Biochemist: The target is flavodoxin from Buchnera aphidicola: MNKIGIFYGSDTGNTEKSAYLICEKLKIKKNCVFDISQNSVKKIRNYDILFFGVSTWYYGELQTDWEEWLLLLKKISFKNKIIALFGCGDQEDYSEYFCDSLGILYNFFSKKKVNFVGKWPIKKYHFEASKALLHNSYFCGLPLDFDRQPELTKIRISLWVSQVLTEIQKLKILFQK

The starting design is a 66-residue minibinder: SEELEEIEKRIKSIYEKRPPEEVDEFLKFVVPEFKEHIKDGGTPKALLTLFEQLMIIYLGIDPDDQ

The two are predicted to dock like this:
Amino acid sequence: MNKIGIFYGSDTGNTEKSAYLICEKLKIKKNCVFDISQNSVKKIRNYDILFFGVSTWYYGELQTDWEEWLLLLKKISFKNKIIALFGCGDQEDYSEYFCDSLGILYNFFSKKKVNFVGKWPIKKYHFEASKALLHNSYFCGLPLDFDRQPELTKIRISLWVSQVLTEIQKLKILFQK
Amino acid sequence: SEELEEIEKRIKSIYEKRPPEEVDEFLKFVVPEFKEHIKDGGTPKALLTLFEQLMIIYLGIDPDDQ
């Protein structure tokens, strides 16, 4: 049985709220949800499937606790880990930097031989630029905008988690061969 | 409403483009979430937005391609 952990960095609480909504939809225990400012990077070793939550500040800045964690994580192997990314941004006021922190995390973990799940369509977001874009019409994870699209946030999380679980199951079949 | 009618139109179009069992599985997944959204005070506009995003990620269908 693969263990799921949720690790988030949050300043305003929106990424924290998202982490607990994800936890609830996954039907896992709340003690598998970690605020990275309050926990050692060593906790990551206990989990095979990692949900990473990150907020983007103002002009595309990575949330401070994540900056510190990435320095420590350089030395840690993530071979065959499964990573799903989610994060908060403001597509209207910071439209040129929308959820850039997702892209920063994606690029970091791309060097670690991980398996990413949970890409999400860019359609129906209204932004100028983002570092979180893949080569096509997808974000590398789930962008959430509590300020501009609050009515979509909870249902996006619910549907995204269900899609991520499907992707994980497909990967499990491949790995068992 | 206009949005609900558009969703119904999209559903018919999807059945023309994918095997019925694949579409049935997609809708079986989507419909309970949409019902819960409405109970929470959600709007048909939000549902149309999500339906179009889900067409892309689950079925590989771009809603703007005709």
């Amino acid at each position: 049985m693969n263990k799921i952990g949720i690790f988030y960095g949050s300043d305003t609480g929106n990424t924290e709220k998202s982490a607990y909504l994800i936890c609830e939809k996954l039907k896992i225990k709340k003690n598998c949800v970690f605020d990275i400012s309050q926990n050692s990077v060593k906790k990551i070793r206990n989990y095979d499937i990692l949900f990473f939550g990150v907020s983007t500040w103002y002009y595309g800045e990575l949330q401070t606790d994540w900056e510190e964690w990435l320095l420590l994580l350089k030395k840690i192997s993530f071979k065959n880990k499964i990573i799903a990314l989610f994060g908060c941004g403001d597509q209207e006021d910071y439209s040129e930097y929308f959820c850039d922190s997702l892209g920063i995390l994606y690029n970091f973990f791309s060097k670690k031989k991980v398996n990413f799940v949970g890409k999400w369509p860019i359609k129906k977001y209204h932004f100028e630029a983002s570092k979180a874009l893949l080569h096509n019409s997808y974000f590398c994870g789930l962008p959430l905008d509590f300020d501009r699209q609050p009515e979509l946030t909870k249902i996006r999380i619910s549907l995204w988690v269900s899609q991520v679980l499907t992707e994980i199951q497909k990967l499990k079949i491949l790995f068992q061969k | 409403s206009e949005e609900l009618e558009e969703i119904e139109k999209r559903i018919k179009s999807i059945y023309e483009k994918r095997p019925p069992e694949e579409v049935d599985e997609f809708l079986k997944f989507v419909v309970p979430e949409f019902k819960e959204h409405i109970k929470d005070g959600g709007t048909p506009k939000a549902l149309l937005t999500l339906f179009e995003q889900l067409m892309i990620i689950y079925l590989g269908i771009d809603p703007d391609d005709q």

Where do they meet?

Structural biologist: The binder's second and third helices cover a target helix bearing Leu152, Ile155, Arg156, Leu159 and Gln163, and a neighboring loop bearing Trp120, Pro121, Lys123 and Lys124. The site mixes hydrophobic surface with positive charge. All the complexes are computed models, so every outcome is a prediction rather than a measurement.

Biochemist: What does changing the binder's Asp40 to Ala, in helix 2, do?

Structural biologist: It is predicted to be tolerated, with essentially no change, and the starting design stays. Alanine gives up a salt bridge to the target's Lys154, which suggests that this pairing adds little.

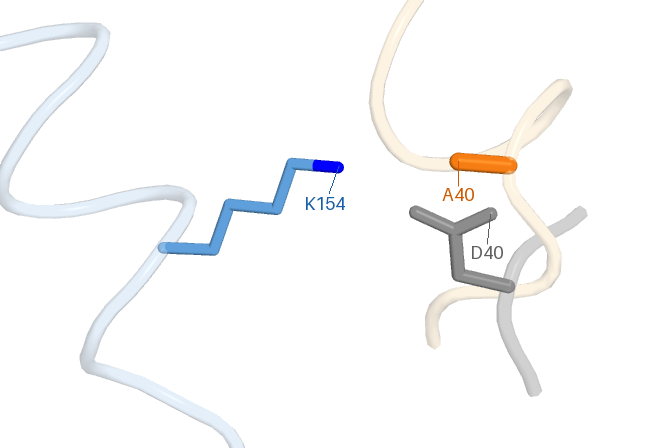
Asp40 to Ala beside target Lys154, with the old side chain gray, the new one orange and target residues blue. In every panel, a dashed line is a polar contact in that particular model; only those that persist from model to model count as bonds in the text.

Biochemist: And Gln53 to Trp, in helix 3?

Structural biologist: Predicted affinity is far lower. Glutamine lies against the target's Trp120 and Lys124 and hydrogen-bonds to Arg156 and the Lys123 backbone. The variant has no reliable placement, perhaps because a bulky indole cannot reproduce those bonds.

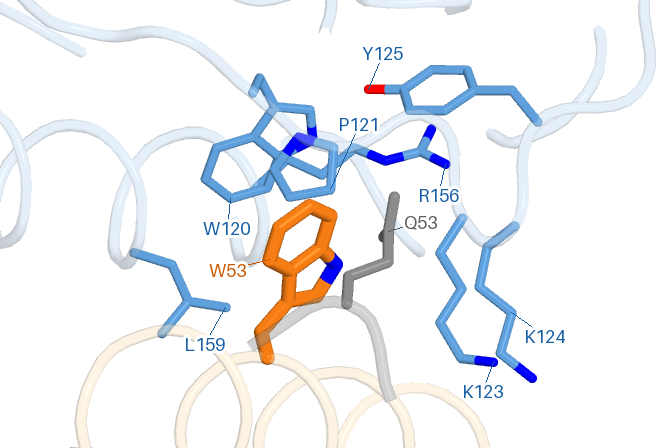
Gln53 to Trp among target Trp120, Lys123, Lys124 and Arg156.

Biochemist: What about Asp62 to Ala, in the binder's tail?

Structural biologist: That is expected to hurt. Alanine cannot keep the aspartate's salt bridge to the target's Lys123, and the modelled binding mode becomes uncertain. This charge pair seems to matter more than the one at position 40.

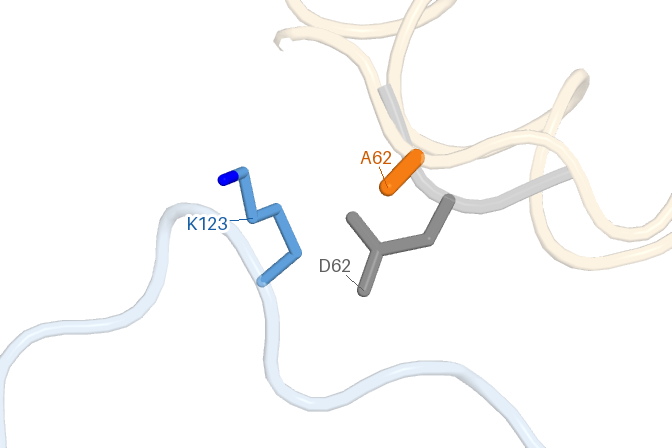
Asp62 to Ala beside target Lys123.

Biochemist: Suppose helix 2 takes both Phe34 to Gln and Asp40 to Glu.

Structural biologist: The pair brings a large predicted loss and no dependable model. Originally, Phe34 rests on the target's Ile155 and Asp40 pairs with Lys154. Since Asp40 appears dispensable, losing the hydrophobic ring is the likelier cause, though no variant isolates it.

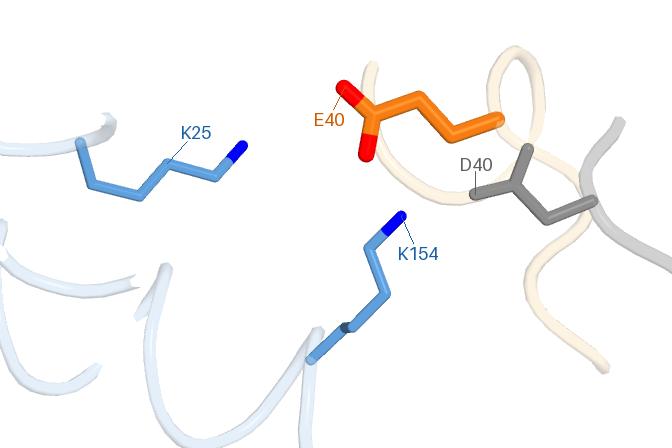
Asp40 to Glu with target Lys25 and Lys154.

Biochemist: How about His37 to Leu in helix 2, with Tyr58 to Asn in helix 3?

Structural biologist: Predicted affinity increases greatly, making this the best design so far, and both substitutions carry forward. Histidine touches the target's Ile155, whereas leucine reaches Leu159 too, plausibly a better match for that hydrophobic patch. Tyrosine leans on Gln163 and bonds to the target's backbone, while the smaller asparagine simply hydrogen-bonds to Gln163. Nearby, the binder's Phe34 shifts from Ile155 to Leu159, and its Glu33 from Ser158 to Ser162. This variant alone cannot divide the credit.

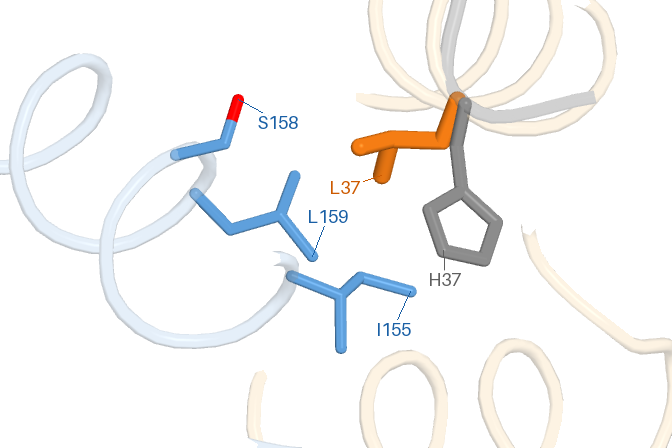
His37 to Leu near target Ile155, Ser158 and Leu159, with the old binder overlaid on the new pose.

Biochemist: On that background, what does Gln53 to Leu do?

Structural biologist: It is predicted to be very damaging, and no convincing complex emerges. Leucine is near glutamine's size but cannot hydrogen-bond to the target's Arg156 or Lys123 backbone, so polarity appears to count here.

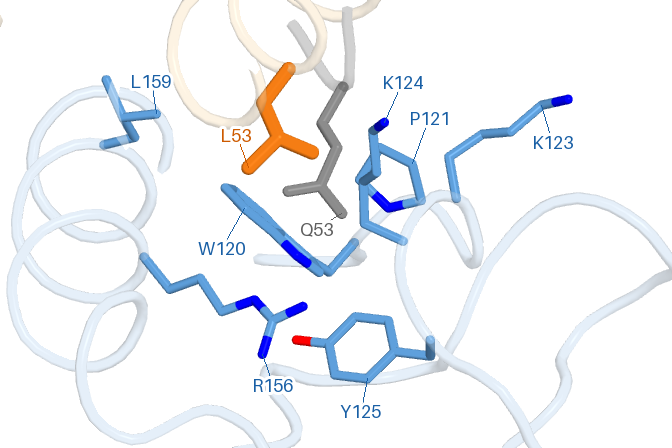
Gln53 to Leu among target Trp120, Lys123, Lys124 and Arg156.

Biochemist: And Gln53 to Glu together with Asn58 to Tyr?

Structural biologist: Predicted affinity falls far below that of the best design so far. Glutamate loses the bond to the target's Lys123 backbone but forms a salt bridge with Arg156 and a hydrogen bond to Trp120. Tyrosine only grazes Gln163, losing asparagine's hydrogen bond. Either substitution could be responsible on this evidence.

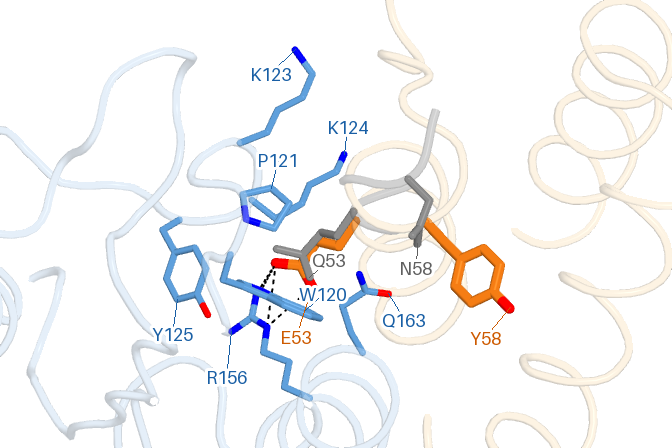
Gln53 to Glu and Asn58 to Tyr with target Trp120, Arg156 and Gln163.

Biochemist: What happens with Thr49 to Leu, in helix 3?

Structural biologist: There is a large predicted loss. Threonine fits against the target's Lys124 and Leu152, whereas the leucine variant cannot be placed reliably. The spot may need a small or partly polar side chain.

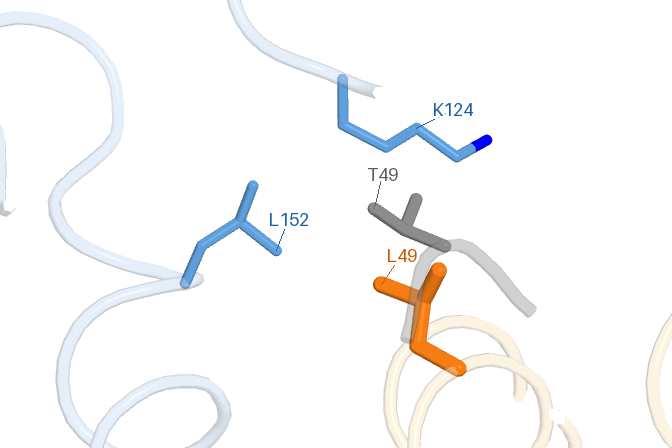
Thr49 to Leu beside target Lys124 and Leu152.

Biochemist: What about Gln53 to Glu alone?

Structural biologist: It is predicted to be advantageous and joins the best design so far. Glutamate keeps glutamine's shape and its packing against the target's Trp120, Pro121 and Lys124, hydrogen-bonds to Trp120, and offers Arg156 a complementary charge, which probably explains the gain. The earlier pair differs from this only by Tyr58, so asparagine is strongly favored there on this background.

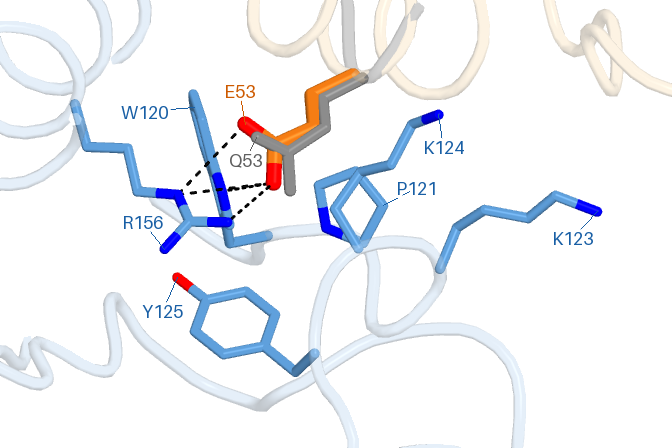
Gln53 to Glu among target Trp120, Pro121, Lys124 and Arg156.

Biochemist: How do Leu50 to Lys and Glu53 to Ile fare together?

Structural biologist: Predicted affinity decreases sharply, with no trustworthy arrangement of the complex. Leu50, in helix 3, nestles against the target's Trp120, Ile155, Arg156 and Leu159. Lysine would bring positive charge into mostly greasy surroundings beside that arginine, while isoleucine removes the salt bridge to it. Both could contribute.

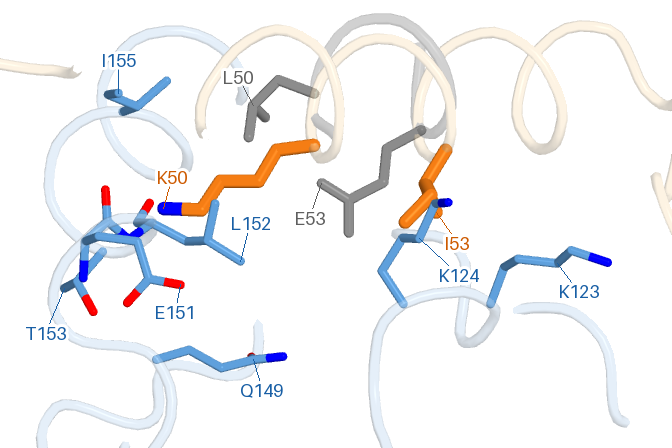
Leu50 to Lys and Glu53 to Ile, overlaid on the earlier design's pose, with target Lys124, Leu152 and Ile155.

Biochemist: And Pro32 to Lys, in helix 2?

Structural biologist: It is expected to hurt badly. Neither residue makes steady contact with the target, so local contacts do not explain it. The effect may be indirect: the binder's Glu33 loses its salt bridge to the target's Lys25, and the binder's Phe29 moves from Ser162 and Gln163 to Leu159.

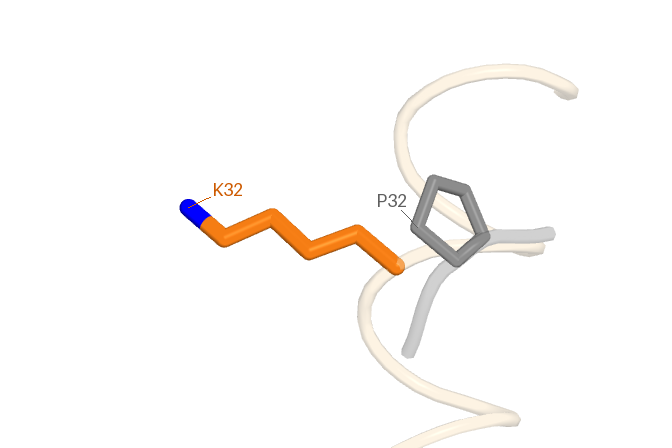
Pro32 to Lys, with the old binder overlaid on the new pose and no target residue near enough to draw.

Biochemist: What does Ile56 to Leu do in helix 3?

Structural biologist: Predicted affinity is much lower. Isoleucine sits against the target's Pro121, Lys123 and Tyr138, and its backbone hydrogen-bonds to Tyr138. Leucine is similarly hydrophobic yet leaves the binding mode unresolved, suggesting that the position of the branch matters.

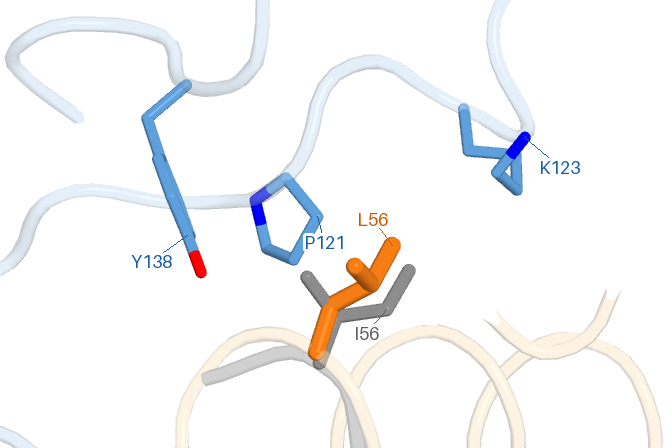
Ile56 to Leu beside target Pro121, Lys123 and Tyr138.

Biochemist: What of Phe29 to Tyr in helix 2, with Glu52 to Ile in helix 3?

Structural biologist: Together they are predicted to be highly damaging. Phenylalanine rests on the target's Ser162 and Gln163, which tyrosine merely brushes. Isoleucine still touches the target's Lys124 but loses glutamate's salt bridge to it. Looser packing, lost charge or both may be the cause.

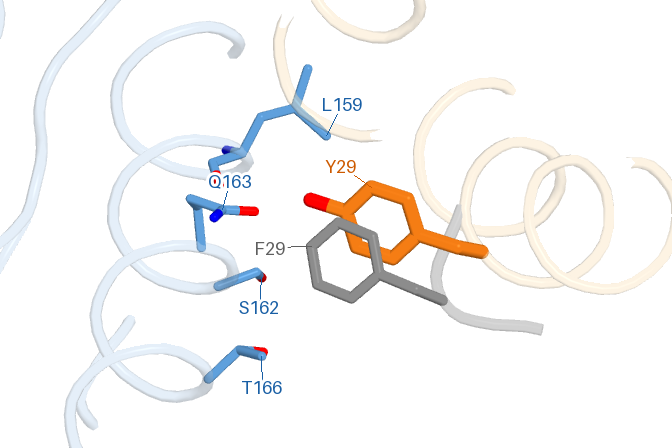
Phe29 to Tyr near target Leu159, Ser162, Gln163 and Thr166.

Biochemist: And Phe29 to Lys?

Structural biologist: That gives a predicted loss. Lysine gives up the ring's contacts with the target's Ser162 and Gln163 and only skims Thr166. A flat, nonpolar ring seems to cover this stretch of helix better.

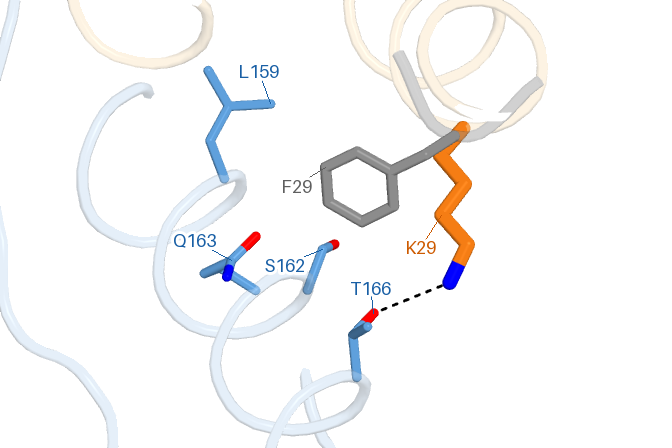
Phe29 to Lys near target Leu159, Ser162, Gln163 and Thr166.

Biochemist: How does Glu53 to Phe fare?

Structural biologist: Predicted affinity drops steeply, and the binder's placement is uncertain. Phenylalanine can neither pair with the target's Arg156 nor replace the hydrogen bond to Trp120, consistent with the other hydrophobic substitutions here.

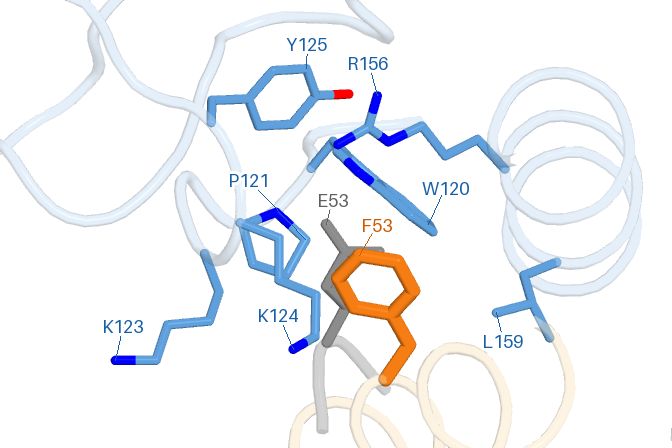
Glu53 to Phe among target Trp120, Pro121, Lys124 and Arg156.

Biochemist: What about Thr49 to Trp?

Structural biologist: It is expected to hurt severely. As with leucine, no well-defined complex results, probably because the space threonine occupies by the target's Lys124 and Leu152 does not suit a larger hydrophobic group.

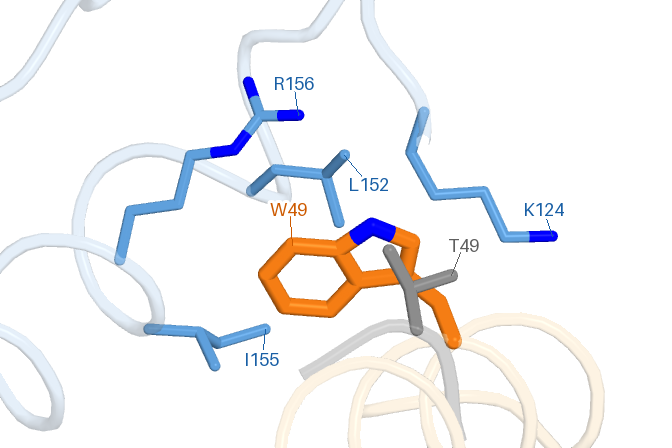
Thr49 to Trp with target Lys124, Leu152, Ile155 and Arg156.

Biochemist: And Gly42 to Ala, in the loop between helices 2 and 3?

Structural biologist: That is a predicted gain, and the substitution is kept. Glycine hardly reaches the target's Ile155, while alanine settles against it, its methyl group presumably extending the hydrophobic contact.

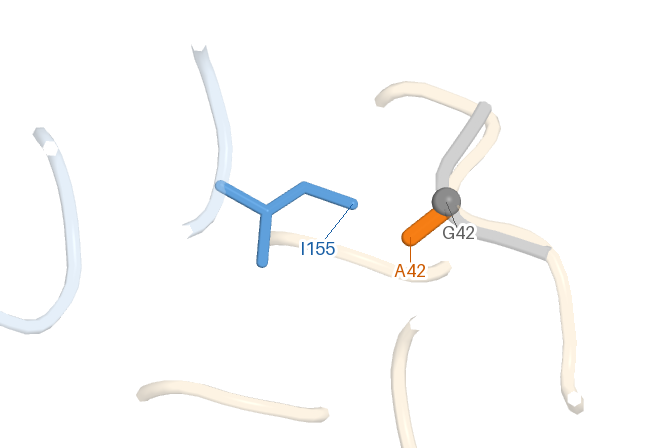
Gly42 to Ala beside target Ile155.

Biochemist: Which design is best overall?

Structural biologist: The one combining His37 to Leu, Gly42 to Ala, Gln53 to Glu and Tyr58 to Asn. Its modelled interface is confident, and its predicted affinity is far higher than the starting design's.

Its sequence is: SEELEEIEKRIKSIYEKRPPEEVDEFLKFVVPEFKELIKDGATPKALLTLFEELMIINLGIDPDDQ

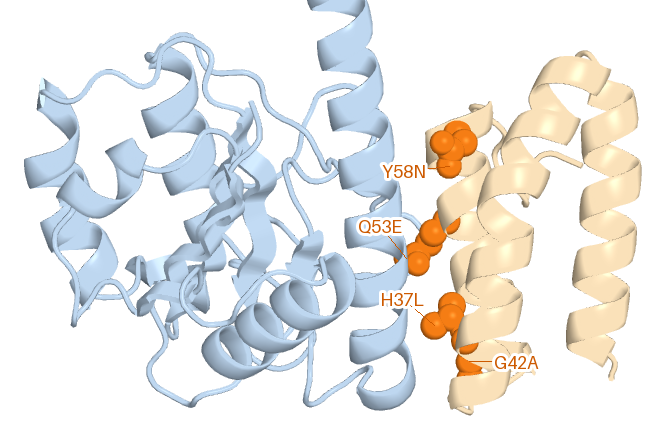
The whole final complex, with the target pale blue, the binder pale orange and side chains that differ from the start as orange spheres.

Biochemist: So what does this target want from a binder?

Structural biologist: The predictions favor hydrophobic cover for the target's Trp120, Ile155 and Leu159, supplied by the binder's Phe34, Leu37, Ala42, Leu50, Leu54 and Ile57. Around that, they favor acidic side chains facing the target's positive charges: Glu53 with Arg156, Glu52 with Lys124, Glu33 with Lys25, and Asp62 and Asp64 with Lys123. The binder's Asp40 appears optional. Shape counts too, with a compact threonine preferred at binder position 49, isoleucine at 56, phenylalanine at 29 and a short, hydrogen-bonding asparagine at 58.

They argue against hydrophobic residues at 53, bulk at 49, leucine at 56, tyrosine at 58, lysine at 29 or 32, and removing the charge at 62. Polar replacements at 34 and 50 and an uncharged residue at 52 also look risky, though that evidence comes only from paired substitutions.